# A minibinder against a bacterial DUF2000 protein

The starting design was a 75-residue minibinder that laid two helices and their connecting loop against a bacterial DUF2000 domain-containing protein. All structures and outcomes here came from comparing computed models, and none was measured.

Target: MYNENNEFLTVLSEVPTRCTIIMNSSLSGGLLANAIAVIALTAGRRHPVLLGEPLIDASGEAHPGLIPTGIPMLCTTQDDLQALRKAALEKGCDVIDFPVEGQKTKNYEEFLAITKDIPSEDMNYLGIALVGAKNKISKLTGKCEMIK

Starting binder: SDEDESPLTEEEEAALRAFVKDNRKALMLLRKQYPKPDGILPPRVLKAYKKALAKYGLRKNPYFMLKQVYKRMDQ

Backbone model:
Amino acid sequence: MYNENNEFLTVLSEVPTRCTIIMNSSLSGGLLANAIAVIALTAGRRHPVLLGEPLIDASGEAHPGLIPTGIPMLCTTQDDLQALRKAALEKGCDVIDFPVEGQKTKNYEEFLAITKDIPSEDMNYLGIALVGAKNKISKLTGKCEMIK
Amino acid sequence: SDEDESPLTEEEEAALRAFVKDNRKALMLLRKQYPKPDGILPPRVLKAYKKALAKYGLRKNPYFMLKQVYKRMDQ
């Protein structure tokens, strides 16, 4: 049963099935690993539907569910990250972004404060997660490389 | 005081229950995808949700309203 004029139902019917993380290719080592973890934590909090059922072992103990699809991890340049974020939002994906200021400030209060002074068009990112339909994300990320 | 979170009037309560009844399928999908009413909704979802609420005259804080919506879905 369709309601062709129900924008609310239409938007909610587009259930996200994939999470892909794209990192700034300049980032490496522990800083890269931490930034990925921070982005993934927010993505999981924002999109709990991405997680699978708990894993029940032979003793009947439940282990927390994990993302069944895994998370493809790619990289690209800073300029391409800005363009990719914009394109993903226009295509209806959700974007979890990690501004570069997060690694330049001493605490979250400073991070909040400095961010207020930066227009969106001037933001630079350490990385982003795209959450949405697999096919949309694959088309958006086709020129990105795998993280080495 | 926090007037965006004051108790609903009788008119608001009636509008809210109508909203829940009329939008049950969308709201079931919303709660499945965003079960915590204190979470940040993606902008596209938030816009569509606020627009749907506004059709019923429900203009209070959208996250406060989401808590009220989820409560009425269980009734």
């Amino acid at each position: 049963m369709y309601n062709e004029n129900n924008e609310f139902l239409t938007v909610l019917s587009e259930v996200p099935t994939r999470c892909t993380i794209i990192m700034n290719s300049s980032l490496s080592g522990g800083l890269l690993a931490n930034a990925i973890a921070v982005i993934a934590l927010t993505a999981g909090r924002r999109h709990p539907v991405l997680l699978g059922e708990p894993l029940i072992d032979a003793s009947g103990e439940a282990h927390p569910g994990l993302i069944p699809t895994g998370i493809p991890m790619l990289c690209t340049t800073q300029d391409d990250l800005q363009a990719l974020r914009k394109a993903a939002l226009e295509k209806g994906c959700d974007v979890i972004d990690f501004p570069v200021e997060g690694q330049k400030t001493k605490n979250y209060e400073e991070f909040l404060a400095i961010t207020k002074d930066i227009p969106s068009e001037d933001m630079n990112y350490l990385g982003i997660a795209l959450v949405g339909a697999k096919n949309k994300i694959s088309k958006l990320t086709g020129k990105c490389e795998m993280i080495k | 005081s926090d007037e965006d979170e004051s108790p609903l009037t009788e008119e608001e309560e009636a509008a809210l229950r109508a909203f829940v009844k009329d939008n049950r399928k969308a709201l079931m999908l919303l709660r499945k995808q965003y079960p915590k009413p204190d979470g940040i909704l993606p902008p596209r979802v938030l816009k569509a949700y606020k627009k749907a609420l506004a059709k019923y005259g429900l203009r209070k804080n959208p996250y406060f309203m989401l808590k009220q919506v989820y409560k009425r879905m269980d009734q």

Both binder helices gathered around Phe8, on a target helix near the N terminus. The first helix also covered the target's Leu9 and Leu12, while the second reached Glu7, Val11, Glu14 and Gly92. The loop passed the target's Pro48 and Asp94.

## Leu12 and the rim near Gly92

In the first trial, once leucine 29 to valine and arginine 44 to isoleucine were introduced, the design became a weaker binder by prediction. The binder's Leu29 had rested on the target's Leu12, and Arg44 had lain against Val11 and Gly92 while pairing with Glu14. The variant could not be placed reliably. Lost reach and charge may have contributed, and both new side chains are beta-branched, which helices tend to disfavor.

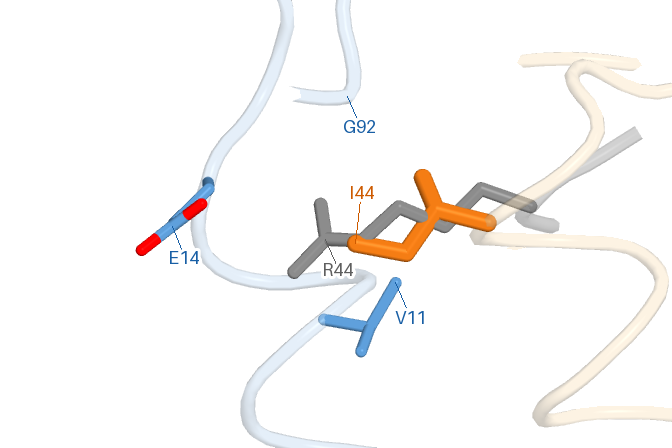
Arginine 44 to isoleucine near Val11, Glu14 and Gly92, with the old side chain gray, the new one orange and the target's residues blue. Each close-up shows one of several predicted models, with close polar atoms joined by dashes; the discussion ignores those that don't recur across predictions.

When introduced together, leucine 29 to phenylalanine, glycine 39 to serine and tyrosine 49 to tryptophan were predicted to impair binding severely. No dependable pose emerged. The larger rings may have crowded the target's Leu12 and Phe8, or the binder's loop, which grazed Arg45, may have needed glycine's flexibility.

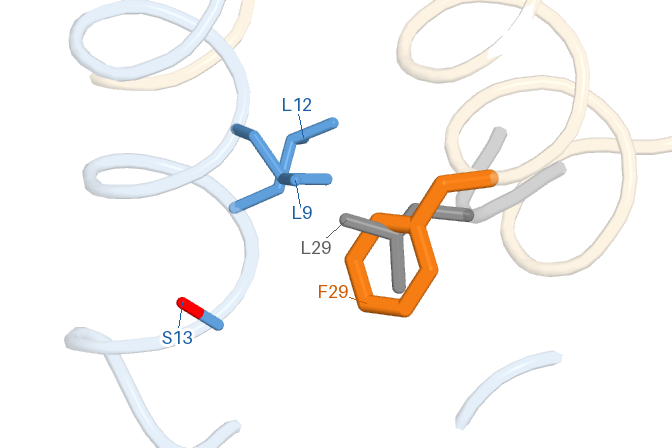
Leucine 29 to phenylalanine beside the target's Leu9, Leu12 and Ser13.

With arginine 44 to histidine and tyrosine 49 to phenylalanine, predicted binding improved, and this became the running best. The binder's His44 gave up the Glu14 salt bridge but hydrogen-bonded to the target's Gly92 backbone and packed against Gly92 and Cys93. Phe49 stayed on the target's Phe8, without the hydroxyl. A compact polar ring at the rim and a less polar one beside Phe8 were both plausible gains.

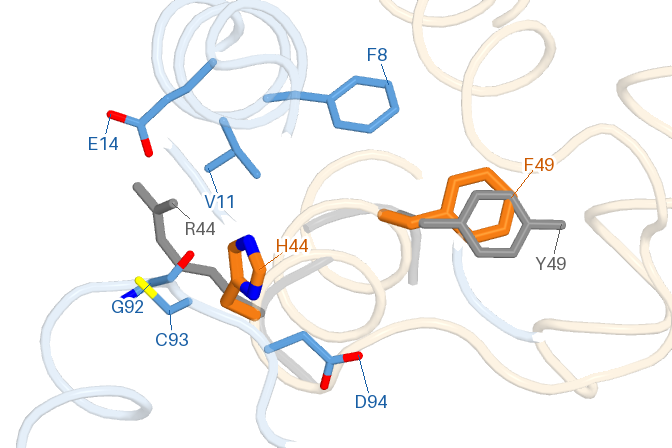
Arginine 44 to histidine and tyrosine 49 to phenylalanine, with the target's Phe8, Glu14, Gly92 and Cys93.

## The loop and its flanks

Once glutamate 3 to leucine, lysine 36 to asparagine and isoleucine 40 to threonine were added, the design became a tighter binder in the model, and all three were carried forward. Where the binder's Ile40 had only brushed the target's Arg46, Thr40 made a hydrogen bond, the most visible candidate for the gain. Asn36 grazed Arg45, and removing lysine's charge there may also have helped. Position 3 had no lasting contact before or after.

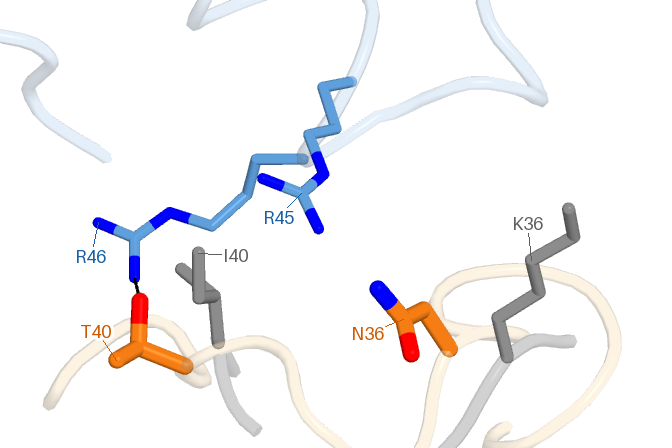
Isoleucine 40 to threonine and lysine 36 to asparagine beside the target's Arg45 and Arg46.

Introducing leucine 29 to tryptophan, tyrosine 34 to phenylalanine and phenylalanine 49 to methionine sharply impaired predicted binding. These binder positions had met the target's Leu12, His47 and Phe8, respectively. With no trustworthy pose, I could not distinguish excess bulk at 29 from the loss of a hydroxyl at 34 or a ring at 49.

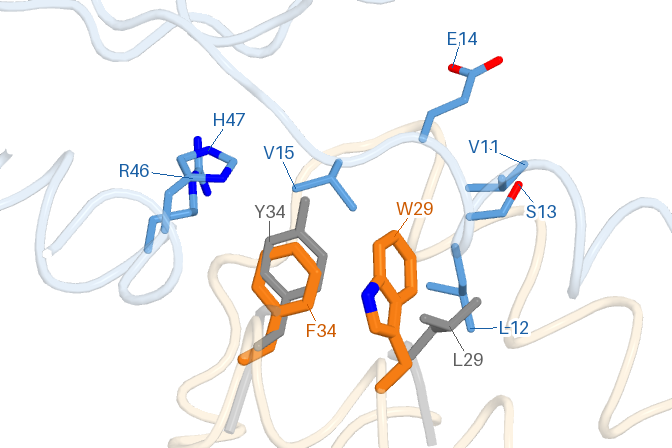
Leucine 29 to tryptophan and tyrosine 34 to phenylalanine near the target's Leu12, Arg46 and His47.

As for leucine 41 to valine and histidine 44 to arginine, modelled binding suffered. The binder's Arg44 recovered its salt bridge to the target's Glu14 but lost the hydrogen bond to Gly92. Position 41 lost a backbone hydrogen bond to Arg46, and the loop's contacts shifted: Pro42 met Arg46 and His47, while Pro43 left Leu89. This fitted a preference for histidine at 44, although the valine could equally have been responsible.

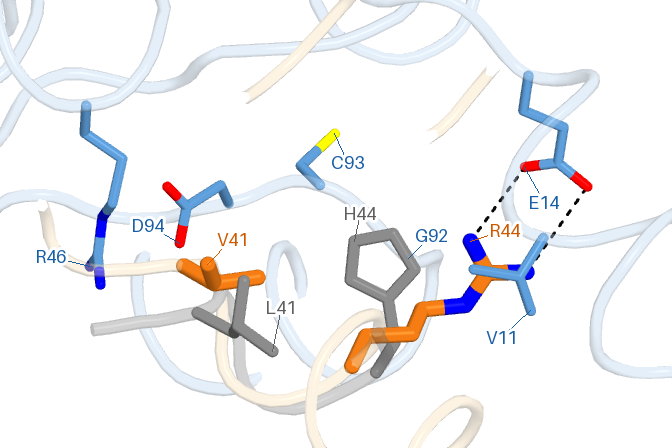
Histidine 44 to arginine and leucine 41 to valine, with the target's Val11, Glu14, Arg46 and Gly92.

Once proline 43 to leucine and lysine 47 to arginine were in place, the design became a tighter predicted binder and the new running best. The contacts did not explain this. The binder's Pro43 had touched the target's Leu89, whereas neither Leu43 nor Arg47 held a steady contact. Both sat in the second helix, so an effect on its shape or stability was possible.

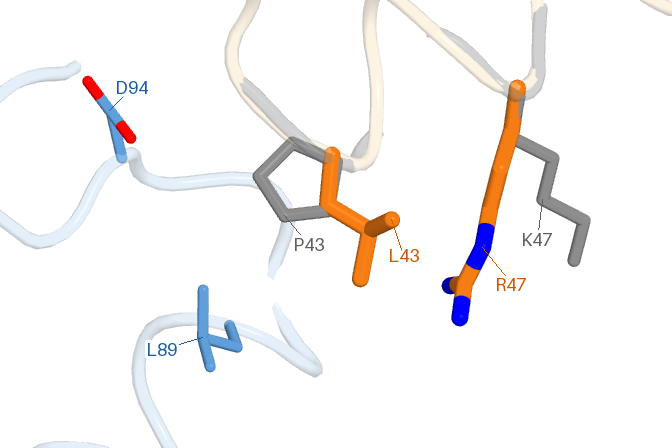
Proline 43 to leucine and lysine 47 to arginine, with the target's Leu89 and Asp94.

When put into this binder, leucine 30 to lysine and tyrosine 34 to histidine were predicted to weaken binding greatly, and the pose became uncertain. The binder's Leu30 had packed against the target's Leu12, an awkward place for a charge. Histidine also offered a smaller ring than tyrosine to the target's His47.

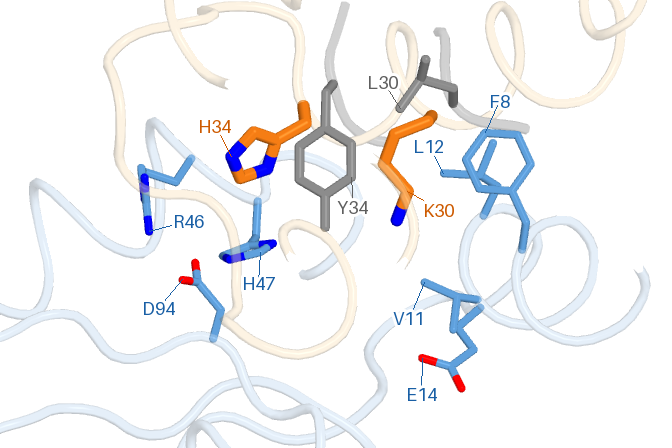
Leucine 30 to lysine and tyrosine 34 to histidine near the target's Leu12 and His47.

## Phe8 and the target's N terminus

With aspartate 22 to glycine and lysine 55 to isoleucine, computed binding declined. Neither original binder residue had a steady partner. Ile55 just reached the target's Asn5 and Pro42 gained contact with Arg46, so the contacts offered little explanation. Glycine may have loosened the first helix.

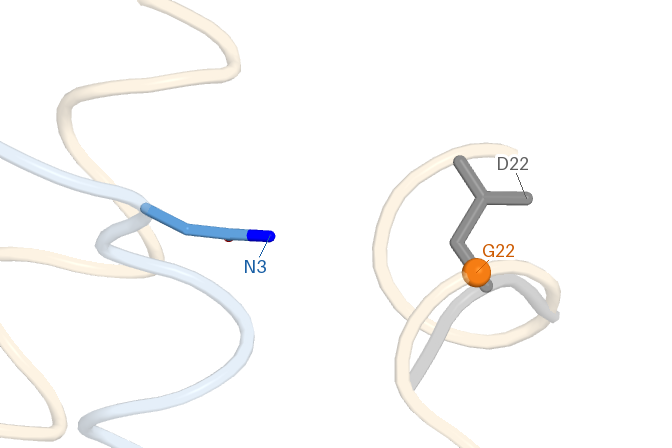
Aspartate 22 to glycine, with the target's Asn3.

Once asparagine 23 to isoleucine and lysine 25 to serine were introduced, the design became a weaker binder by prediction. The binder's Ile23 packed on the target's Asn5 and Phe8, where asparagine had only skimmed Phe8, and Leu30 also reached that ring. Ser25, however, largely let go of Leu9. Lysine's long aliphatic stem may have been worth more than the added packing.

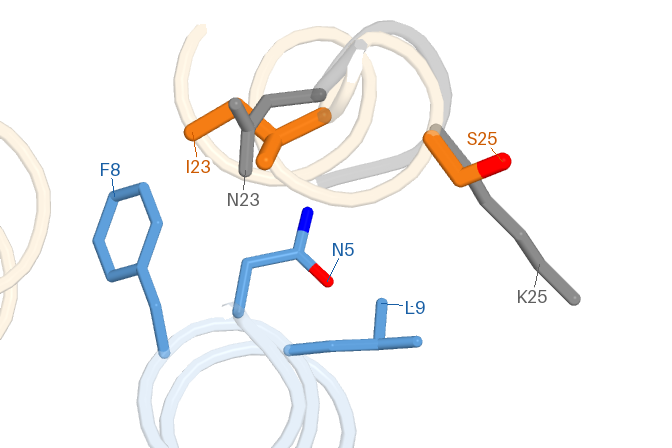
Asparagine 23 to isoleucine and lysine 25 to serine beside the target's Asn5, Phe8 and Leu9.

Introduced together, leucine 27 to phenylalanine, alanine 52 to glutamate and lysine 55 to tyrosine impaired modelled binding. The binder's Phe27 stayed on the target's Phe8, but Glu52 traded that contact for hydrogen bonds to Asn3 and Asn6. Previously unengaged, position 55 now met Tyr2 and Asn3, and further contacts appeared at Asn6 and Val11. These additions apparently did not make up for disturbing the nonpolar surroundings of Phe8.

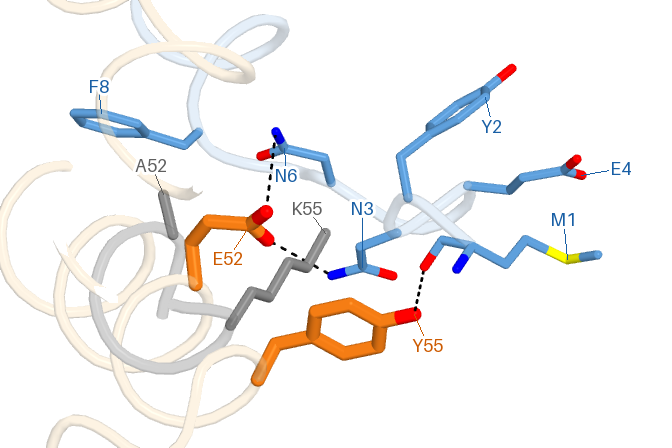
Alanine 52 to glutamate and lysine 55 to tyrosine near the target's Tyr2, Asn3, Asn6 and Phe8.

In the case of phenylalanine 19 to glutamine, lysine 25 to glycine and leucine 30 to methionine, predicted binding suffered badly. The original binder residues had brushed the target's Phe8, covered Leu9 and met Leu12, respectively. The variant had no reliable placement, perhaps because all three changes fell on the first helix and glycine both removed packing and destabilized it.

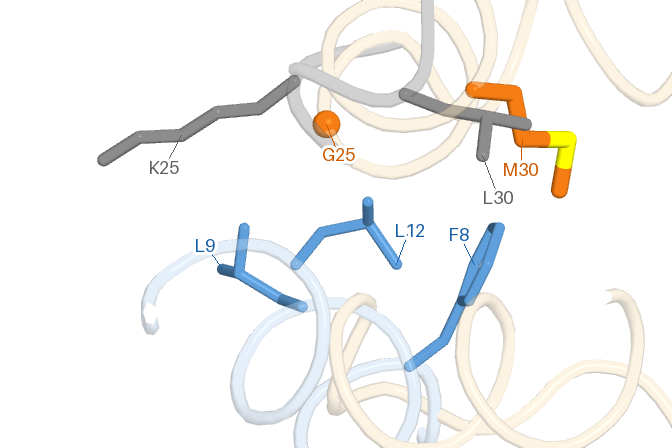
Lysine 25 to glycine and leucine 30 to methionine, laid onto the earlier design's pose beside the target's Phe8, Leu9 and Leu12.

Once leucine 27 to glutamine, histidine 44 to isoleucine and alanine 48 to arginine were made, the design became a much weaker predicted binder, with no convincing pose. Isoleucine lacked a side-chain donor for the target's Gly92 backbone, and glutamine brought polarity beside Phe8. The binder's Ala48 had fitted against Phe8 and Val11, where arginine probably had little room.

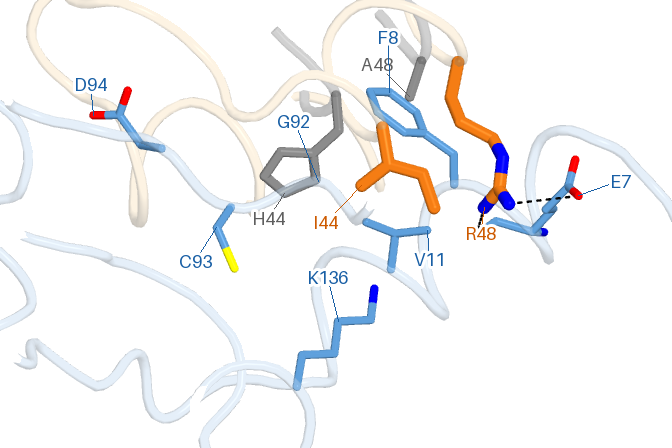
Histidine 44 to isoleucine and alanine 48 to arginine near the target's Phe8, Val11 and Gly92.

When introduced into the running best, aspartate 22 to tryptophan, leucine 29 to isoleucine and alanine 48 to serine strongly impaired computed binding. The binder's Ile29 kept the target's Leu12, but Ser48 lost Phe8 and retained only Val11. Trp22 picked up Tyr2 and Asn3, while other binder residues reached Tyr2 and Asn5. Again, new contacts at the target's tip accompanied a loss at Phe8, which I suspect mattered more.

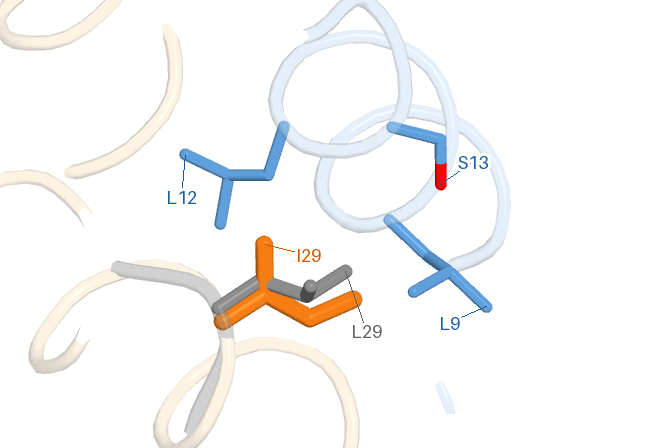
Leucine 29 to isoleucine beside the target's Leu9, Leu12 and Ser13.

## Along the face from Glu7 to Val15

With leucine 27 to tyrosine, proline 42 to asparagine and phenylalanine 49 to methionine, predicted binding fell steeply and the pose was unresolved. Two of the binder's contacts with the target's Phe8 changed at once. The loop also lost the proline that had rested on Asp94 and probably stiffened the approach to the second helix.

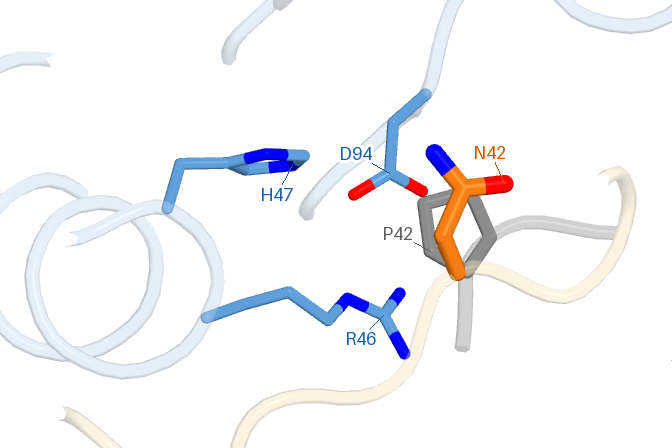
Proline 42 to asparagine, laid onto the earlier design's pose near the target's Arg46, His47 and Asp94.

Once leucine 27 to glutamate and lysine 51 to glutamate were introduced, the design became a far weaker binder in the model, without a credible pose. The first substitution put a charge beside the target's Phe8. The second likely turned the binder's salt bridge with Glu7 into a repulsion.

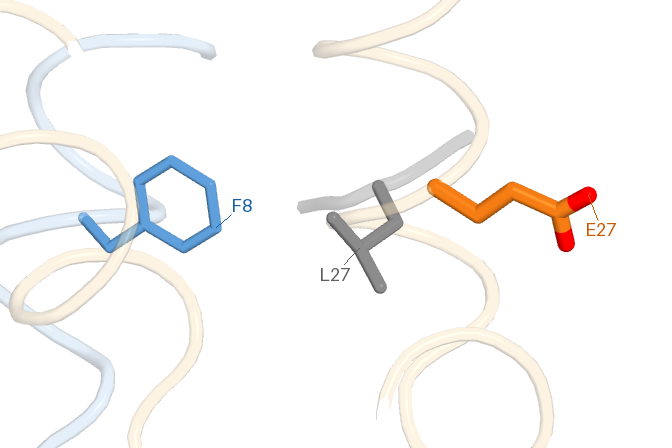
Leucine 27 to glutamate, laid onto the earlier design's pose beside the target's Phe8.

Introducing phenylalanine 19 to glycine and glutamine 33 to glutamate was predicted to impair binding heavily, and the placement was again doubtful. The binder's Gln33 had hydrogen-bonded to the target's Leu12 backbone and packed on Val15 and Val49. Glutamate has nearly the same shape but cannot normally donate to a backbone carbonyl. Phe19 had only grazed Phe8, though removing it may have damaged the binder's own fold.

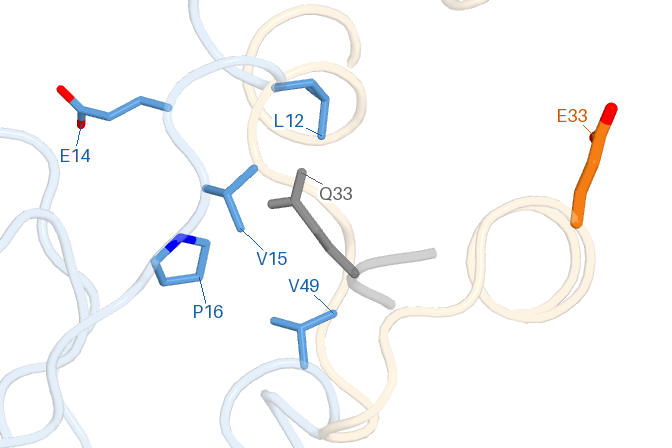
Glutamine 33 to glutamate, laid onto the earlier design's pose near the target's Leu12, Val15 and Val49.

As for leucine 29 to glutamate and leucine 30 to serine, modelled binding suffered greatly. Both new binder residues still touched the target's Leu12. Tyr34 joined them, His44 reached Val11 and Ala48 reached Glu7, while Ala52 lost Phe8. Proximity was evidently insufficient, presumably because a carboxylate and a small hydroxyl made poor cover for a leucine.

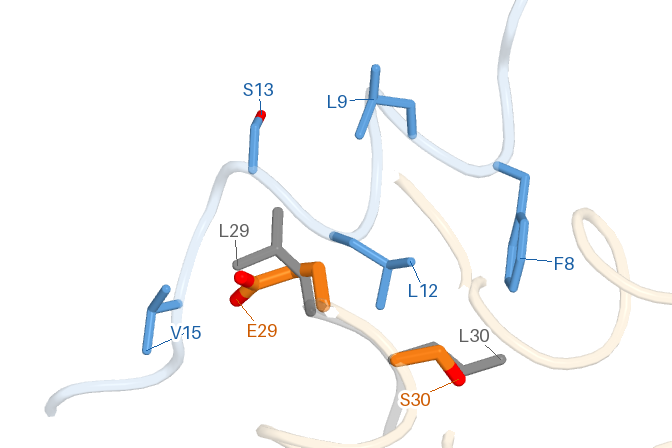
Leucine 29 to glutamate and leucine 30 to serine near the target's Leu9, Leu12 and Val15.

Once alanine 26 to serine and leucine 41 to methionine were introduced, the design became a weaker predicted binder. The contacts changed little: the binder's Ser26 still met the target's Phe8 and Leu9, position 41 still skimmed Arg46, and Pro42 gained His47. A hydroxyl between two nonpolar side chains was one possible cost.

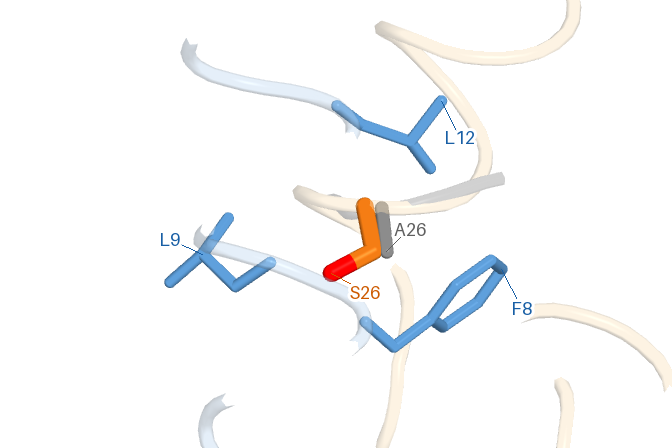
Alanine 26 to serine beside the target's Phe8, Leu9 and Leu12.

## The whole interface

The best design overall came from the seventh trial and carried Leu3, Asn36, Thr40, Leu43, His44, Arg47 and Phe49. Its predicted binding was far better than the start's, and its interface was modelled with confidence.

Final binder: SDLDESPLTEEEEAALRAFVKDNRKALMLLRKQYPNPDGTLPLHVLRAFKKALAKYGLRKNPYFMLKQVYKRMDQ

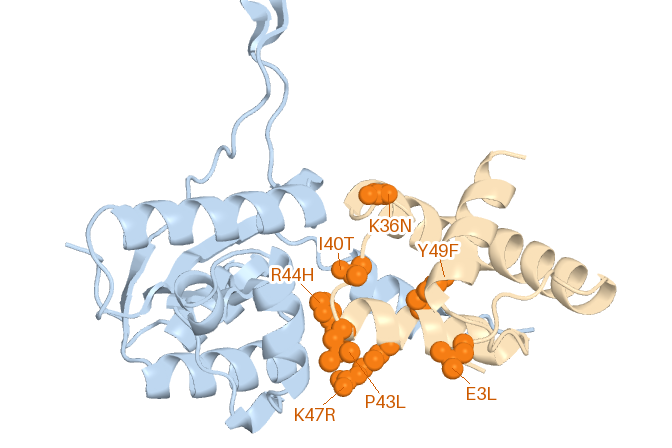
The final complex, with the target pale blue, the binder pale orange and the side chains that differ from the start as orange spheres.

Because substitutions always came in groups, preferences at single positions remained inferences. The predictions favored a close nonpolar fit around the target's Phe8, with small alanines at binder positions 26, 48 and 52, leucine at 27 and phenylalanine at 49. They also favored leucines at 29 and 30 over the target's Leu12, and lysine's long stem at 25 across Leu9.

Around this core, the favored polar contacts ran from the binder's Gln33 and His44 to the target backbone at Leu12 and Gly92, from Thr40 to Arg46, and from Lys51 to Glu7. In the loop, Tyr34, Pro35 and Pro42 rested on the target's His47, Pro48 and Asp94. The predictions argued against polar, charged or oversized side chains in the nonpolar patch, glycine in the first helix, and reaching for the target's N-terminal tip at the expense of Phe8.